A nanobody against a putative addiction module antidote protein from Duganella lactea

Target, the Duganella lactea putative antidote protein or one domain of it: MPDYHPYDFAAALVDAASIKTFLSEALQPGDMRYFSAALTIVGRSKGITELAVKTALPHEQIAAALTAPDNLRSATTCAILQAIGLQLHPSSAS

Starting nanobody (VHH): QVQLVESGGGLVQAGGSLRLSCAASGSIFKEMPMGWYRQAPGKERELVAAIFGAPTHTYYADSVKGRFTISRDNAKNTVYLQMNSLKPEDTAVYYCAAEDLYYGTQYWGQGTQVTVSS

Predicted complex (target, then binder):
Amino acid sequence: MPDYHPYDFAAALVDAASIKTFLSEALQPGDMRYFSAALTIVGRSKGITELAVKTALPHEQIAAALTAPDNLRSATTCAILQAIGLQLHPSSAS
Amino acid sequence: QVQLVESGGGLVQAGGSLRLSCAASGSIFKEMPMGWYRQAPGKERELVAAIFGAPTHTYYADSVKGRFTISRDNAKNTVYLQMNSLKPEDTAVYYCAAEDLYYGTQYWGQGTQVTVSS
Repeated sequence: MPDYHPYDFAAALVDAASIKTFLSEALQPGDMRYFSAALTIVGRSKGITELAVKTALPHEQIAAALTAPDNLRSATTCAILQAIGLQLHPSSAS
Repeated sequence: QVQLVESGGGLVQAGGSLRLSCAASGSIFKEMPMGWYRQAPGKERELVAAIFGAPTHTYYADSVKGRFTISRDNAKNTVYLQMNSLKPEDTAVYYCAAEDLYYGTQYWGQGTQVTVSS
């Protein structure tokens, strides 16, 4: 069996609040490829449990949508961002 | 290709302090998530502290909150772990890790031993 470490920093994302902070900071550079990669980390995190409650979506659907290559275009991703109070356009953030 | 080199480990009495350093070399993107894992004998490797893009965006395991501080010097491509009020339970090999979000590649150091005597 390969020597898999819990290799991702997704272990730090334990609830919706930590996810919001992480994604808010990942959005600051304005590089949407970076933000898409940050969504992938969220999709592997334990914090998905709280996101599933907030959106009334299945855990598996959330994980699949956030880890997909086109996660920025997913309706599920949009629902997640709305549920935690994030928007992809800085001019509409306030 | 990123290489990570840890330093600063050693033997210290309970209640003492150590500062670990992790120097990154090679191609590294700014604000790459970096952190420290530890593995005590007979236990699984656990995430101890992490630092993300913003210098204030950090994570600490409950067992080290208030005692350990992670920081990053991007000019030197170095991450530090200040370990205060050390306990025998902190005895472990400490590994530096980094993740390149664009490629999903993880990099690991060789580890540095921290031993806390009572």

The site on the target was largely helical. It included an aromatic stretch around Tyr7 and Phe9, a middle section with Phe22 and Glu25, and a surface running from Arg33 and Tyr34 to Arg44. Numbering is sequential along each chain, with no antibody scheme, and all changes were made in the binder. All structures and binding outcomes here came from computation, and none was measured. The starting design, which had no reliable pose, was the first incumbent, meaning the best design so far, on which each variant was built.

The first variant made H57R in CDR2, where His57 had no established contacts. So edited, the binder was predicted to bind less strongly. It still lacked a dependable pose, leaving no structural explanation.

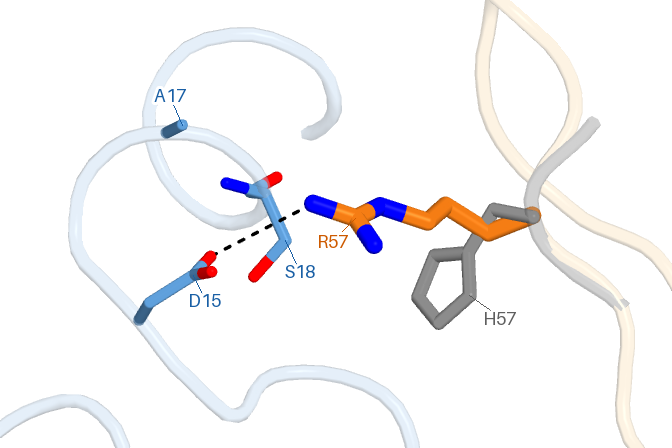
H57R near target Asp15, Ala17 and Ser18, with the old binder laid onto the new pose, the old side chain gray, the new one orange and target residues blue. Each close-up shows one of several predicted models, with close polar atoms joined by dashes; some don't hold up in repeat predictions, and the text doesn't count them.

Next came E99K, Y102L and Q106R in CDR3, also at positions with no known partners. With these adopted, the binder was modelled as binding more loosely. The loop had become more positive and lost a ring, but without a settled pose neither could be blamed.

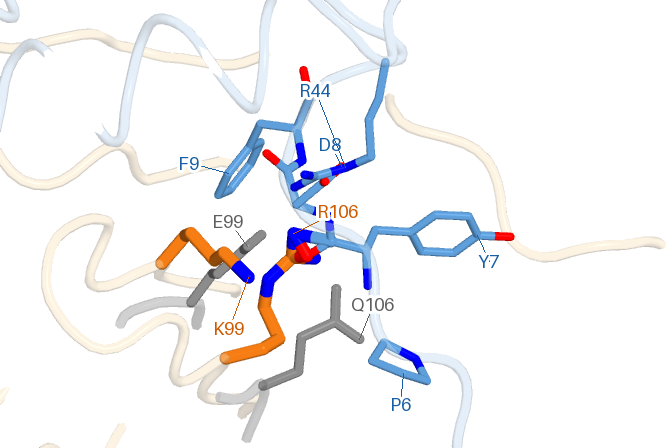
E99K and Q106R near target Tyr7, Asp8, Phe9 and Arg44.

G104R replaced a CDR3 glycine that had no assignable contacts. It rendered the binder more potent in predicted binding, and this variant became the incumbent. A credible pose emerged, with Arg104 against target Ala37. The added surface or a stiffer loop may have helped, though that contact alone explained little.

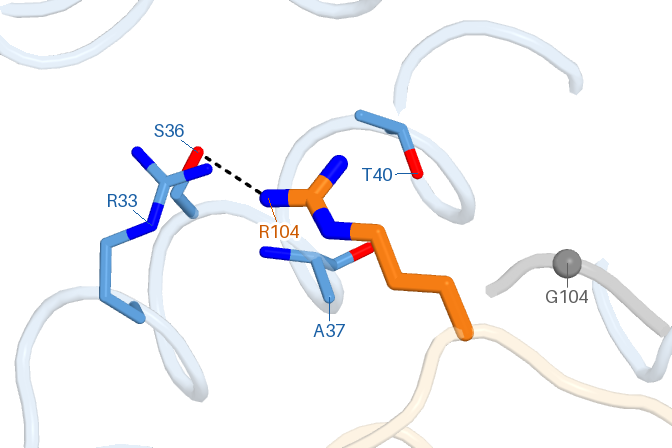
G104R near target Arg33, Ser36, Ala37 and Thr40.

A50W, F52W and Y59V changed CDR2, where Ala50 touched target Phe9, Phe52 lay against target Phe9, Ala12 and Phe22, and Tyr59 met target Ala12. With these in place, computed binding was far weaker than for the incumbent. No reliable pose remained, perhaps because two tryptophans overfilled the space around target Phe9.

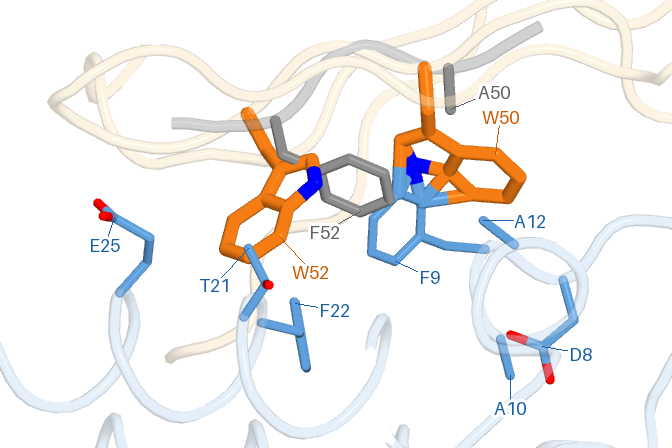
F52W and A50W near target Phe9, Ala12 and Phe22.

H57Y, L101G and Y102H came together. His57 had touched target Thr21 and Phe22 and hydrogen-bonded to Glu25. Leu101 had covered target Tyr34, Ala37, Ala38 and Ile41, and Tyr102 had met target Asp31 and Tyr34. Edited this way, the binder was expected to bind much less strongly. Its placement became uncertain. Removing the leucine's nonpolar surface was a plausible cause, but was not tested alone.

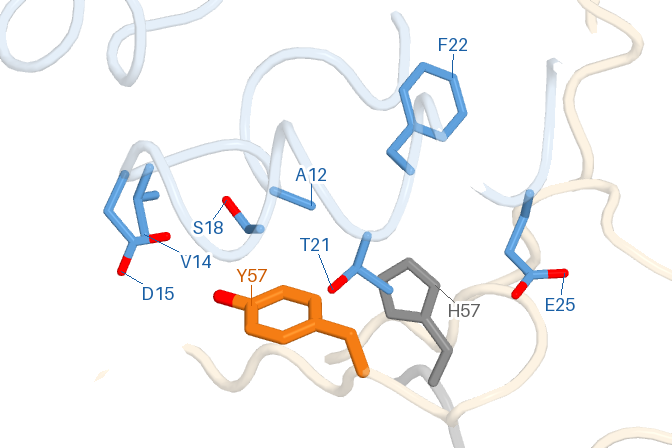
H57Y near target Ser18, Thr21, Phe22 and Glu25.

H57N alone replaced the histidine that bonded to target Glu25. Once it was adopted, the binder was predicted to hold the target more loosely. There was no clear pose, and in this background the shorter amide may have failed to replace the ring's packing and hydrogen bond.

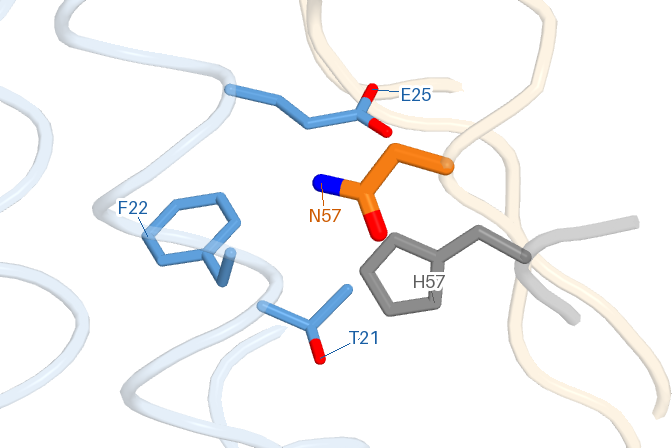
H57N near target Thr21, Phe22 and Glu25.

G53N, A54K and R104F altered two CDR2 residues whose backbones hydrogen-bonded to target Glu25, along with the arginine on target Ala37. The combination left the binder less potent in modelled binding. The pose was unresolved, so a disturbed CDR2 backbone could not be distinguished from loss of the arginine.

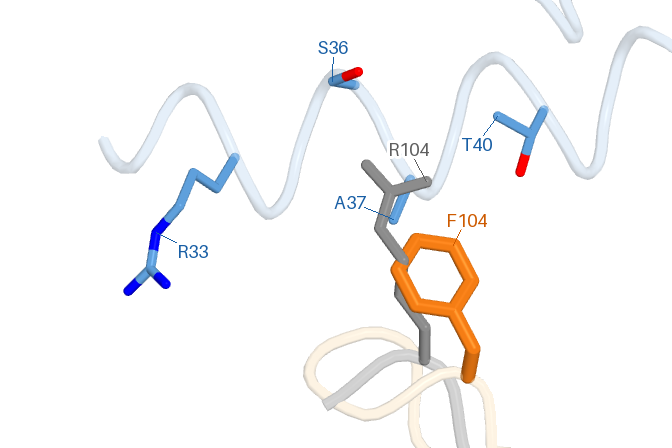
R104F near target Arg33, Ser36, Ala37 and Thr40.

Y102S removed the ring that rested on target Asp31 and Tyr34. With serine in place, predicted binding was weaker than for the incumbent. The binder could no longer be placed reliably, suggesting that a small hydroxyl side chain was a poor substitute for aromatic packing.

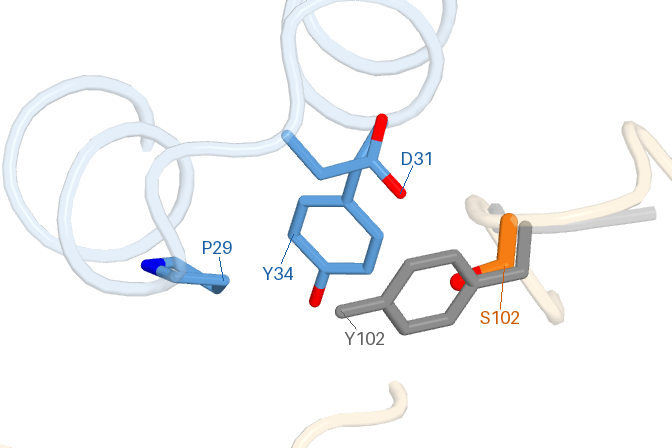
Y102S near target Pro29, Asp31 and Tyr34.

A50P, F52I and G53D changed two residues that met target Phe9 and the glycine bonded to target Glu25. With these changes, the binder was computed to bind far less strongly. No firm pose was found. Proline may have distorted the strand, isoleucine may have packed poorly, or aspartate may have repelled target Glu25.

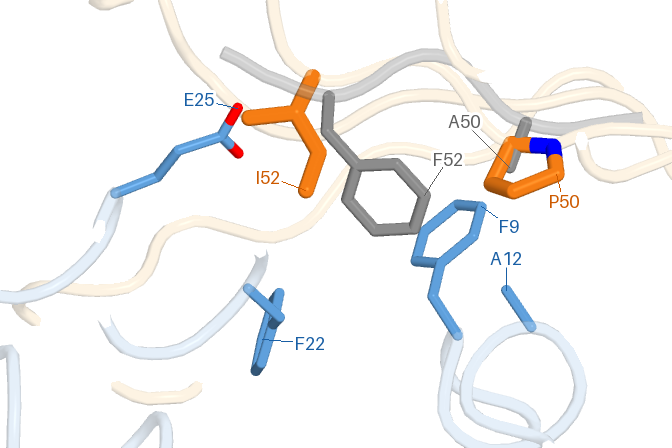
F52I and A50P near target Phe9, Ala12, Phe22 and Glu25, with the variant laid onto the earlier design's pose.

Y59P replaced the tyrosine on target Ala12. Carrying it, the binder was modelled as binding more loosely. The pose became doubtful, possibly because proline removed both the ring and a backbone hydrogen-bond donor.

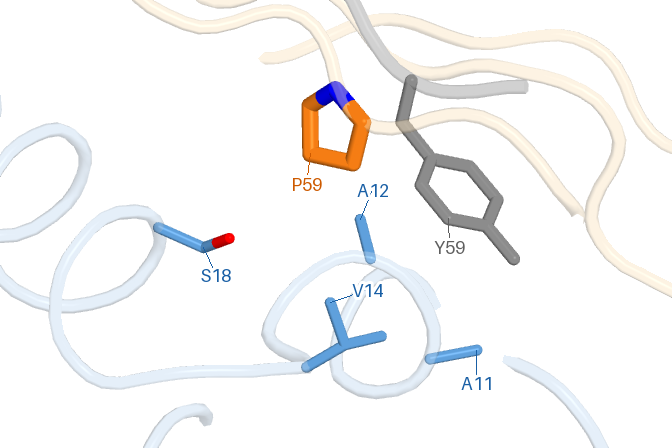
Y59P near target Ala11, Ala12, Val14 and Ser18.

P33I changed the CDR1 proline that touched target Phe9. It made the binder much less potent than the incumbent in predicted binding. With no trustworthy pose, contacts offered no explanation.

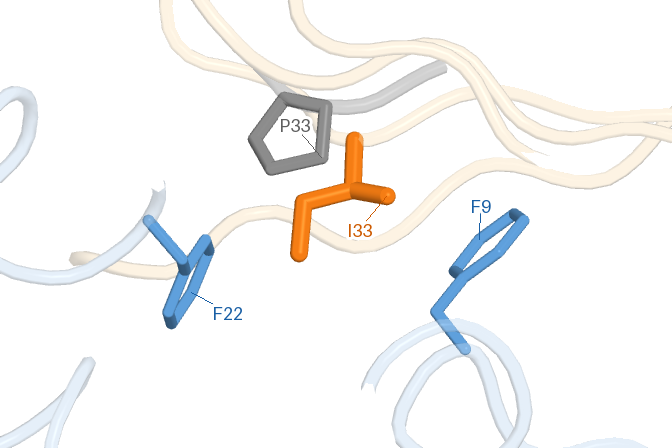
P33I near target Phe9 and Phe22.

P33I, G53L and H57N were then combined. Pro33 had touched target Phe9, while the Gly53 backbone and His57 had both bonded to target Glu25. With all three in place, predicted binding was far stronger, and this variant became the incumbent. Ile33 reached target Phe9 and Phe22, and Leu53 lay across target Phe22, Glu25, Ala26 and Tyr34. Asn57 met target Ser18 and Thr21, hydrogen-bonding to the Ser18 backbone. Elsewhere, Phe52 gained target Leu13, Ala97 gained target Phe9, Leu47 lost target Ala11, and Ala54 traded its hydrogen bond with target Glu25 for packing.

Since P33I and H57N had each lost alone, the changes probably depended on one another. Leucine may have completed a nonpolar cluster around target Phe22 that suited the other two, but G53L was never tried by itself.

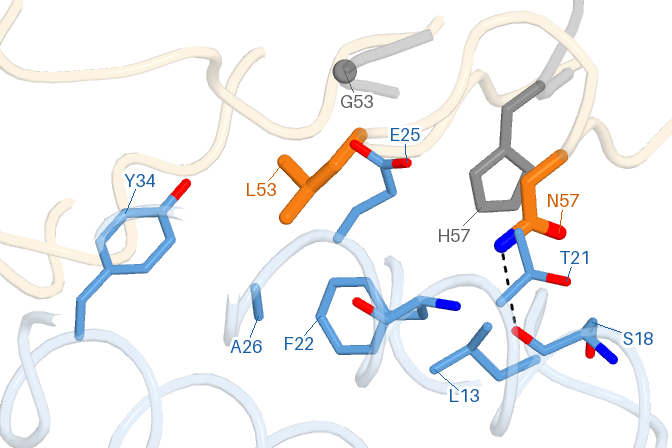
H57N and G53L near target Ser18, Thr21, Phe22, Glu25, Ala26 and Tyr34.

F52G, A97F and L101Y followed. Phe52 had touched target Ala12, Leu13 and Phe22, Ala97 had met target Phe9, and Leu101 had sat among target Phe22, Tyr34, Ala37, Ala38 and Ile41. So changed, the binder was expected to bind far less strongly. It had no dependable pose, perhaps because one packed position was emptied while two others were crowded.

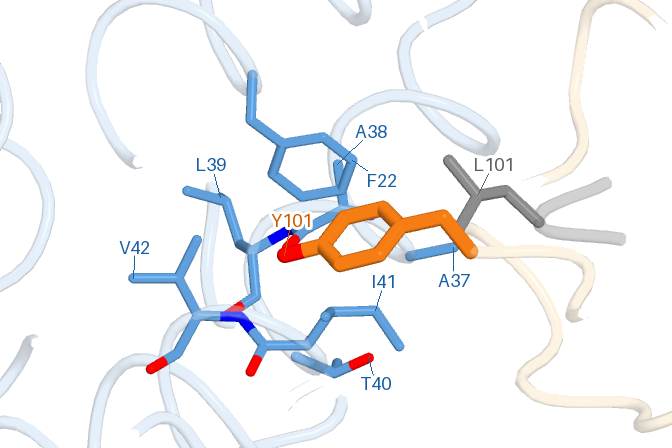
L101Y near target Phe22, Ala37, Ala38 and Ile41, with the variant laid onto the earlier design's pose.

L101I exchanged the leucine on that same target patch for its isomer. Once it was adopted, the binder was predicted to bind more tightly, and the change was carried forward. Ile101 kept the same partners, and the binder's Tyr102 gained target Arg33. Branching nearer the backbone may have improved the fit against the helix or steadied CDR3.

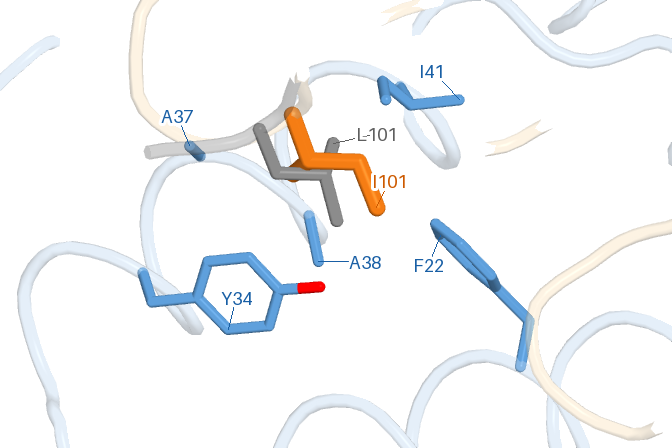
L101I near target Phe22, Tyr34, Ala37, Ala38 and Ile41.

A54S added a hydroxyl to the alanine resting on target Glu25. It rendered the binder less potent in computed binding. Ser54 kept that contact without gaining a hydrogen bond, so the hydroxyl may have given up water for no return.

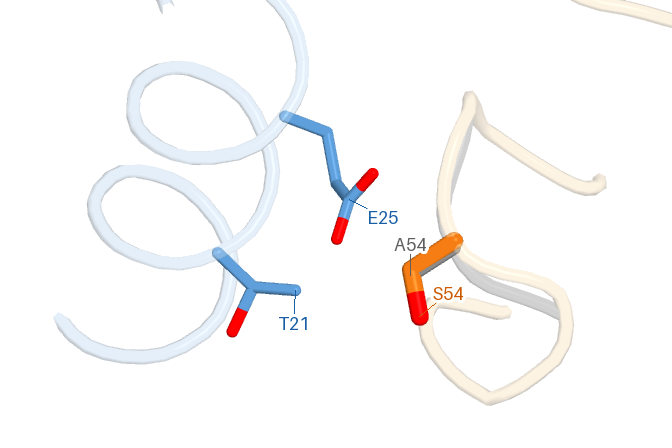
A54S near target Thr21 and Glu25.

F52L replaced the ring against target Ala12, Leu13 and Phe22. With leucine there, modelled binding was far weaker than for the incumbent. Leu52 kept target Leu13 and Phe22 but lost Ala12. The binder's Lys30 also left target Tyr34, and its Glu99 no longer sat near the like-charged target Asp8. A broad, flat ring probably filled this space better.

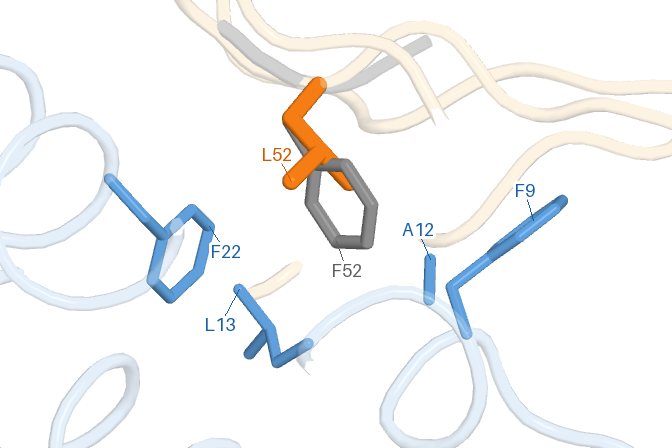
F52L near target Phe9, Ala12, Leu13 and Phe22.

Y102S was tried in the newer background, where the tyrosine lay on target Arg33 and Tyr34. Thus edited, the binder was predicted to bind less strongly. Ser102 only grazed target Tyr34 and Ala37, while the binder's Glu31 and Leu53 replaced its Lys30 against that tyrosine. These contacts apparently did not compensate for the missing ring.

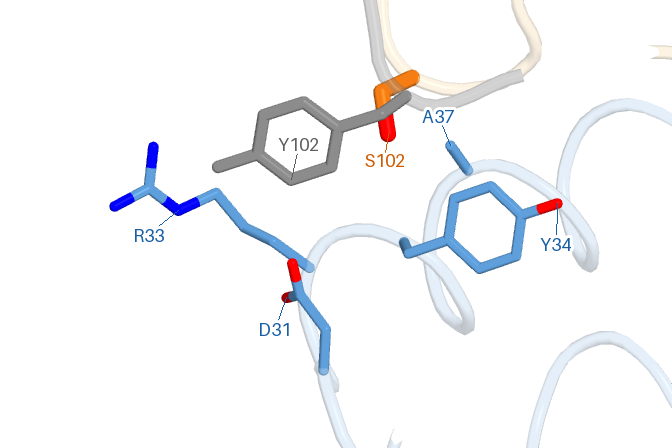
Y102S near target Asp31, Arg33, Tyr34 and Ala37.

Y102I put a branched aliphatic group in place of the same ring on target Arg33 and Tyr34. With it adopted, the binder was computed to bind much more loosely. Ile102 touched only target Tyr34. Leu53 lost target Phe22 and Ala26, while gaining target Tyr34 and a hydrogen bond from its own backbone to target Glu25. Framework Tyr37 bonded to the backbone of target Tyr7. The disturbed CDR2 packing may explain why isoleucine cost more than serine.

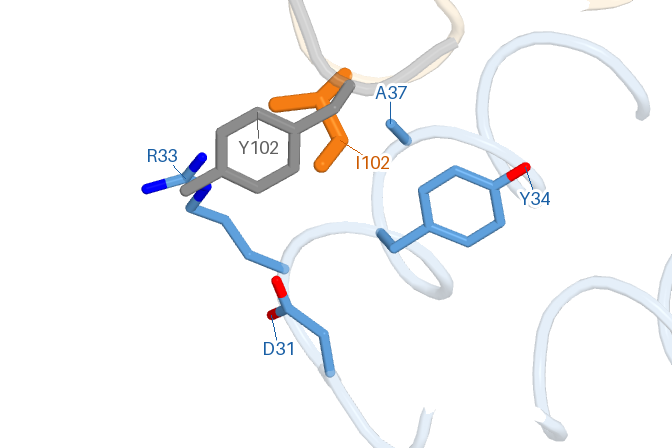
Y102I near target Asp31, Arg33, Tyr34 and Ala37.

I28T, F52L and Q106M were made together. Ile28 had no consistent contact, Phe52 touched target Ala12, Leu13 and Phe22, and Gln106 hydrogen-bonded to the backbone of target Tyr7. The set left the binder less potent in predicted binding. Thr28 found no steady partner, Leu52 kept the ring's partners, and Met106 exchanged the hydrogen bond for packing against target Phe9. The binder's Glu31 replaced its Lys30 on target Tyr34. The loss was smaller than with F52L alone, so the accompanying changes may have partly compensated.

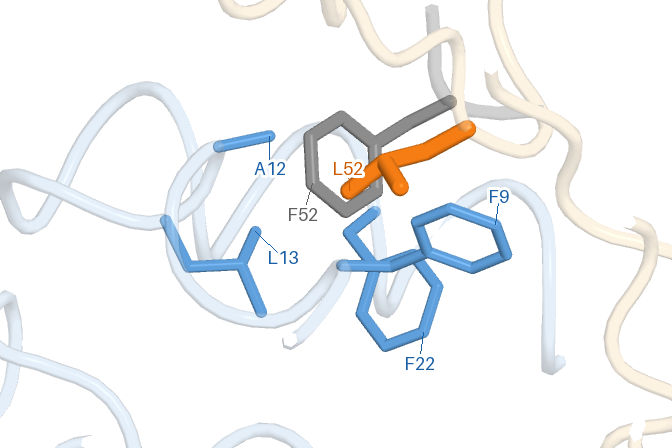
F52L near target Phe9, Ala12, Leu13 and Phe22.

The best design carried P33I, G53L, H57N, L101I and G104R. Its interface was modelled with confidence, and it was predicted to bind far better than the start.

Its sequence: QVQLVESGGGLVQAGGSLRLSCAASGSIFKEMIMGWYRQAPGKERELVAAIFLAPTNTYYADSVKGRFTISRDNAKNTVYLQMNSLKPEDTAVYYCAAEDIYYRTQYWGQGTQVTVSS

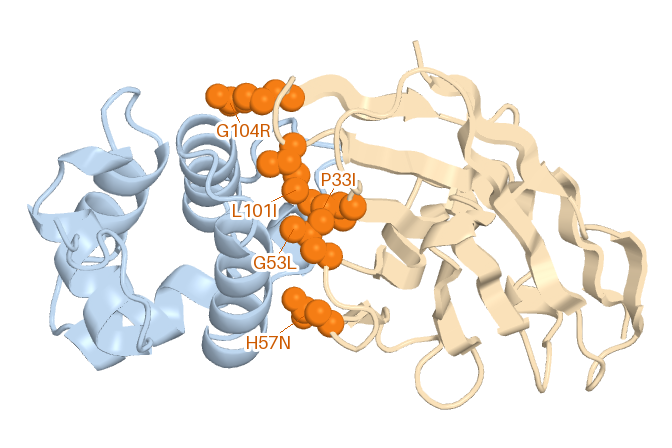
The whole final complex, with the target pale blue, the binder pale orange and side chains that differ from the start as orange spheres.

The predictions favored close nonpolar packing around target Phe9, Phe22 and Tyr34. The binder's Ile33, Phe52, Leu53 and Ile101 converged on target Phe22, with phenylalanine preferred to leucine at 52 and isoleucine to leucine at 101. Tyrosine at 102 suited target Arg33 and Tyr34 better than serine or isoleucine did. Small residues at 50 and 97 adjoined target Phe9, while framework Tyr37, Arg45 and Trp108 met target Tyr7. Polar contacts linked Lys30 to target Asp31 by a salt bridge, and Asn57 and Gln106 to the target backbone.

The predictions also favored keeping Ile33, Leu53 and Asn57 as a set, and retaining Arg104, which helped early although it had no steady contact in the final interface. They disfavored serine at 54, proline at 59 and loss of the rings at 52 or 102. Large aromatics at 50, 97 and 101 also looked best avoided, though that evidence came only from combined changes.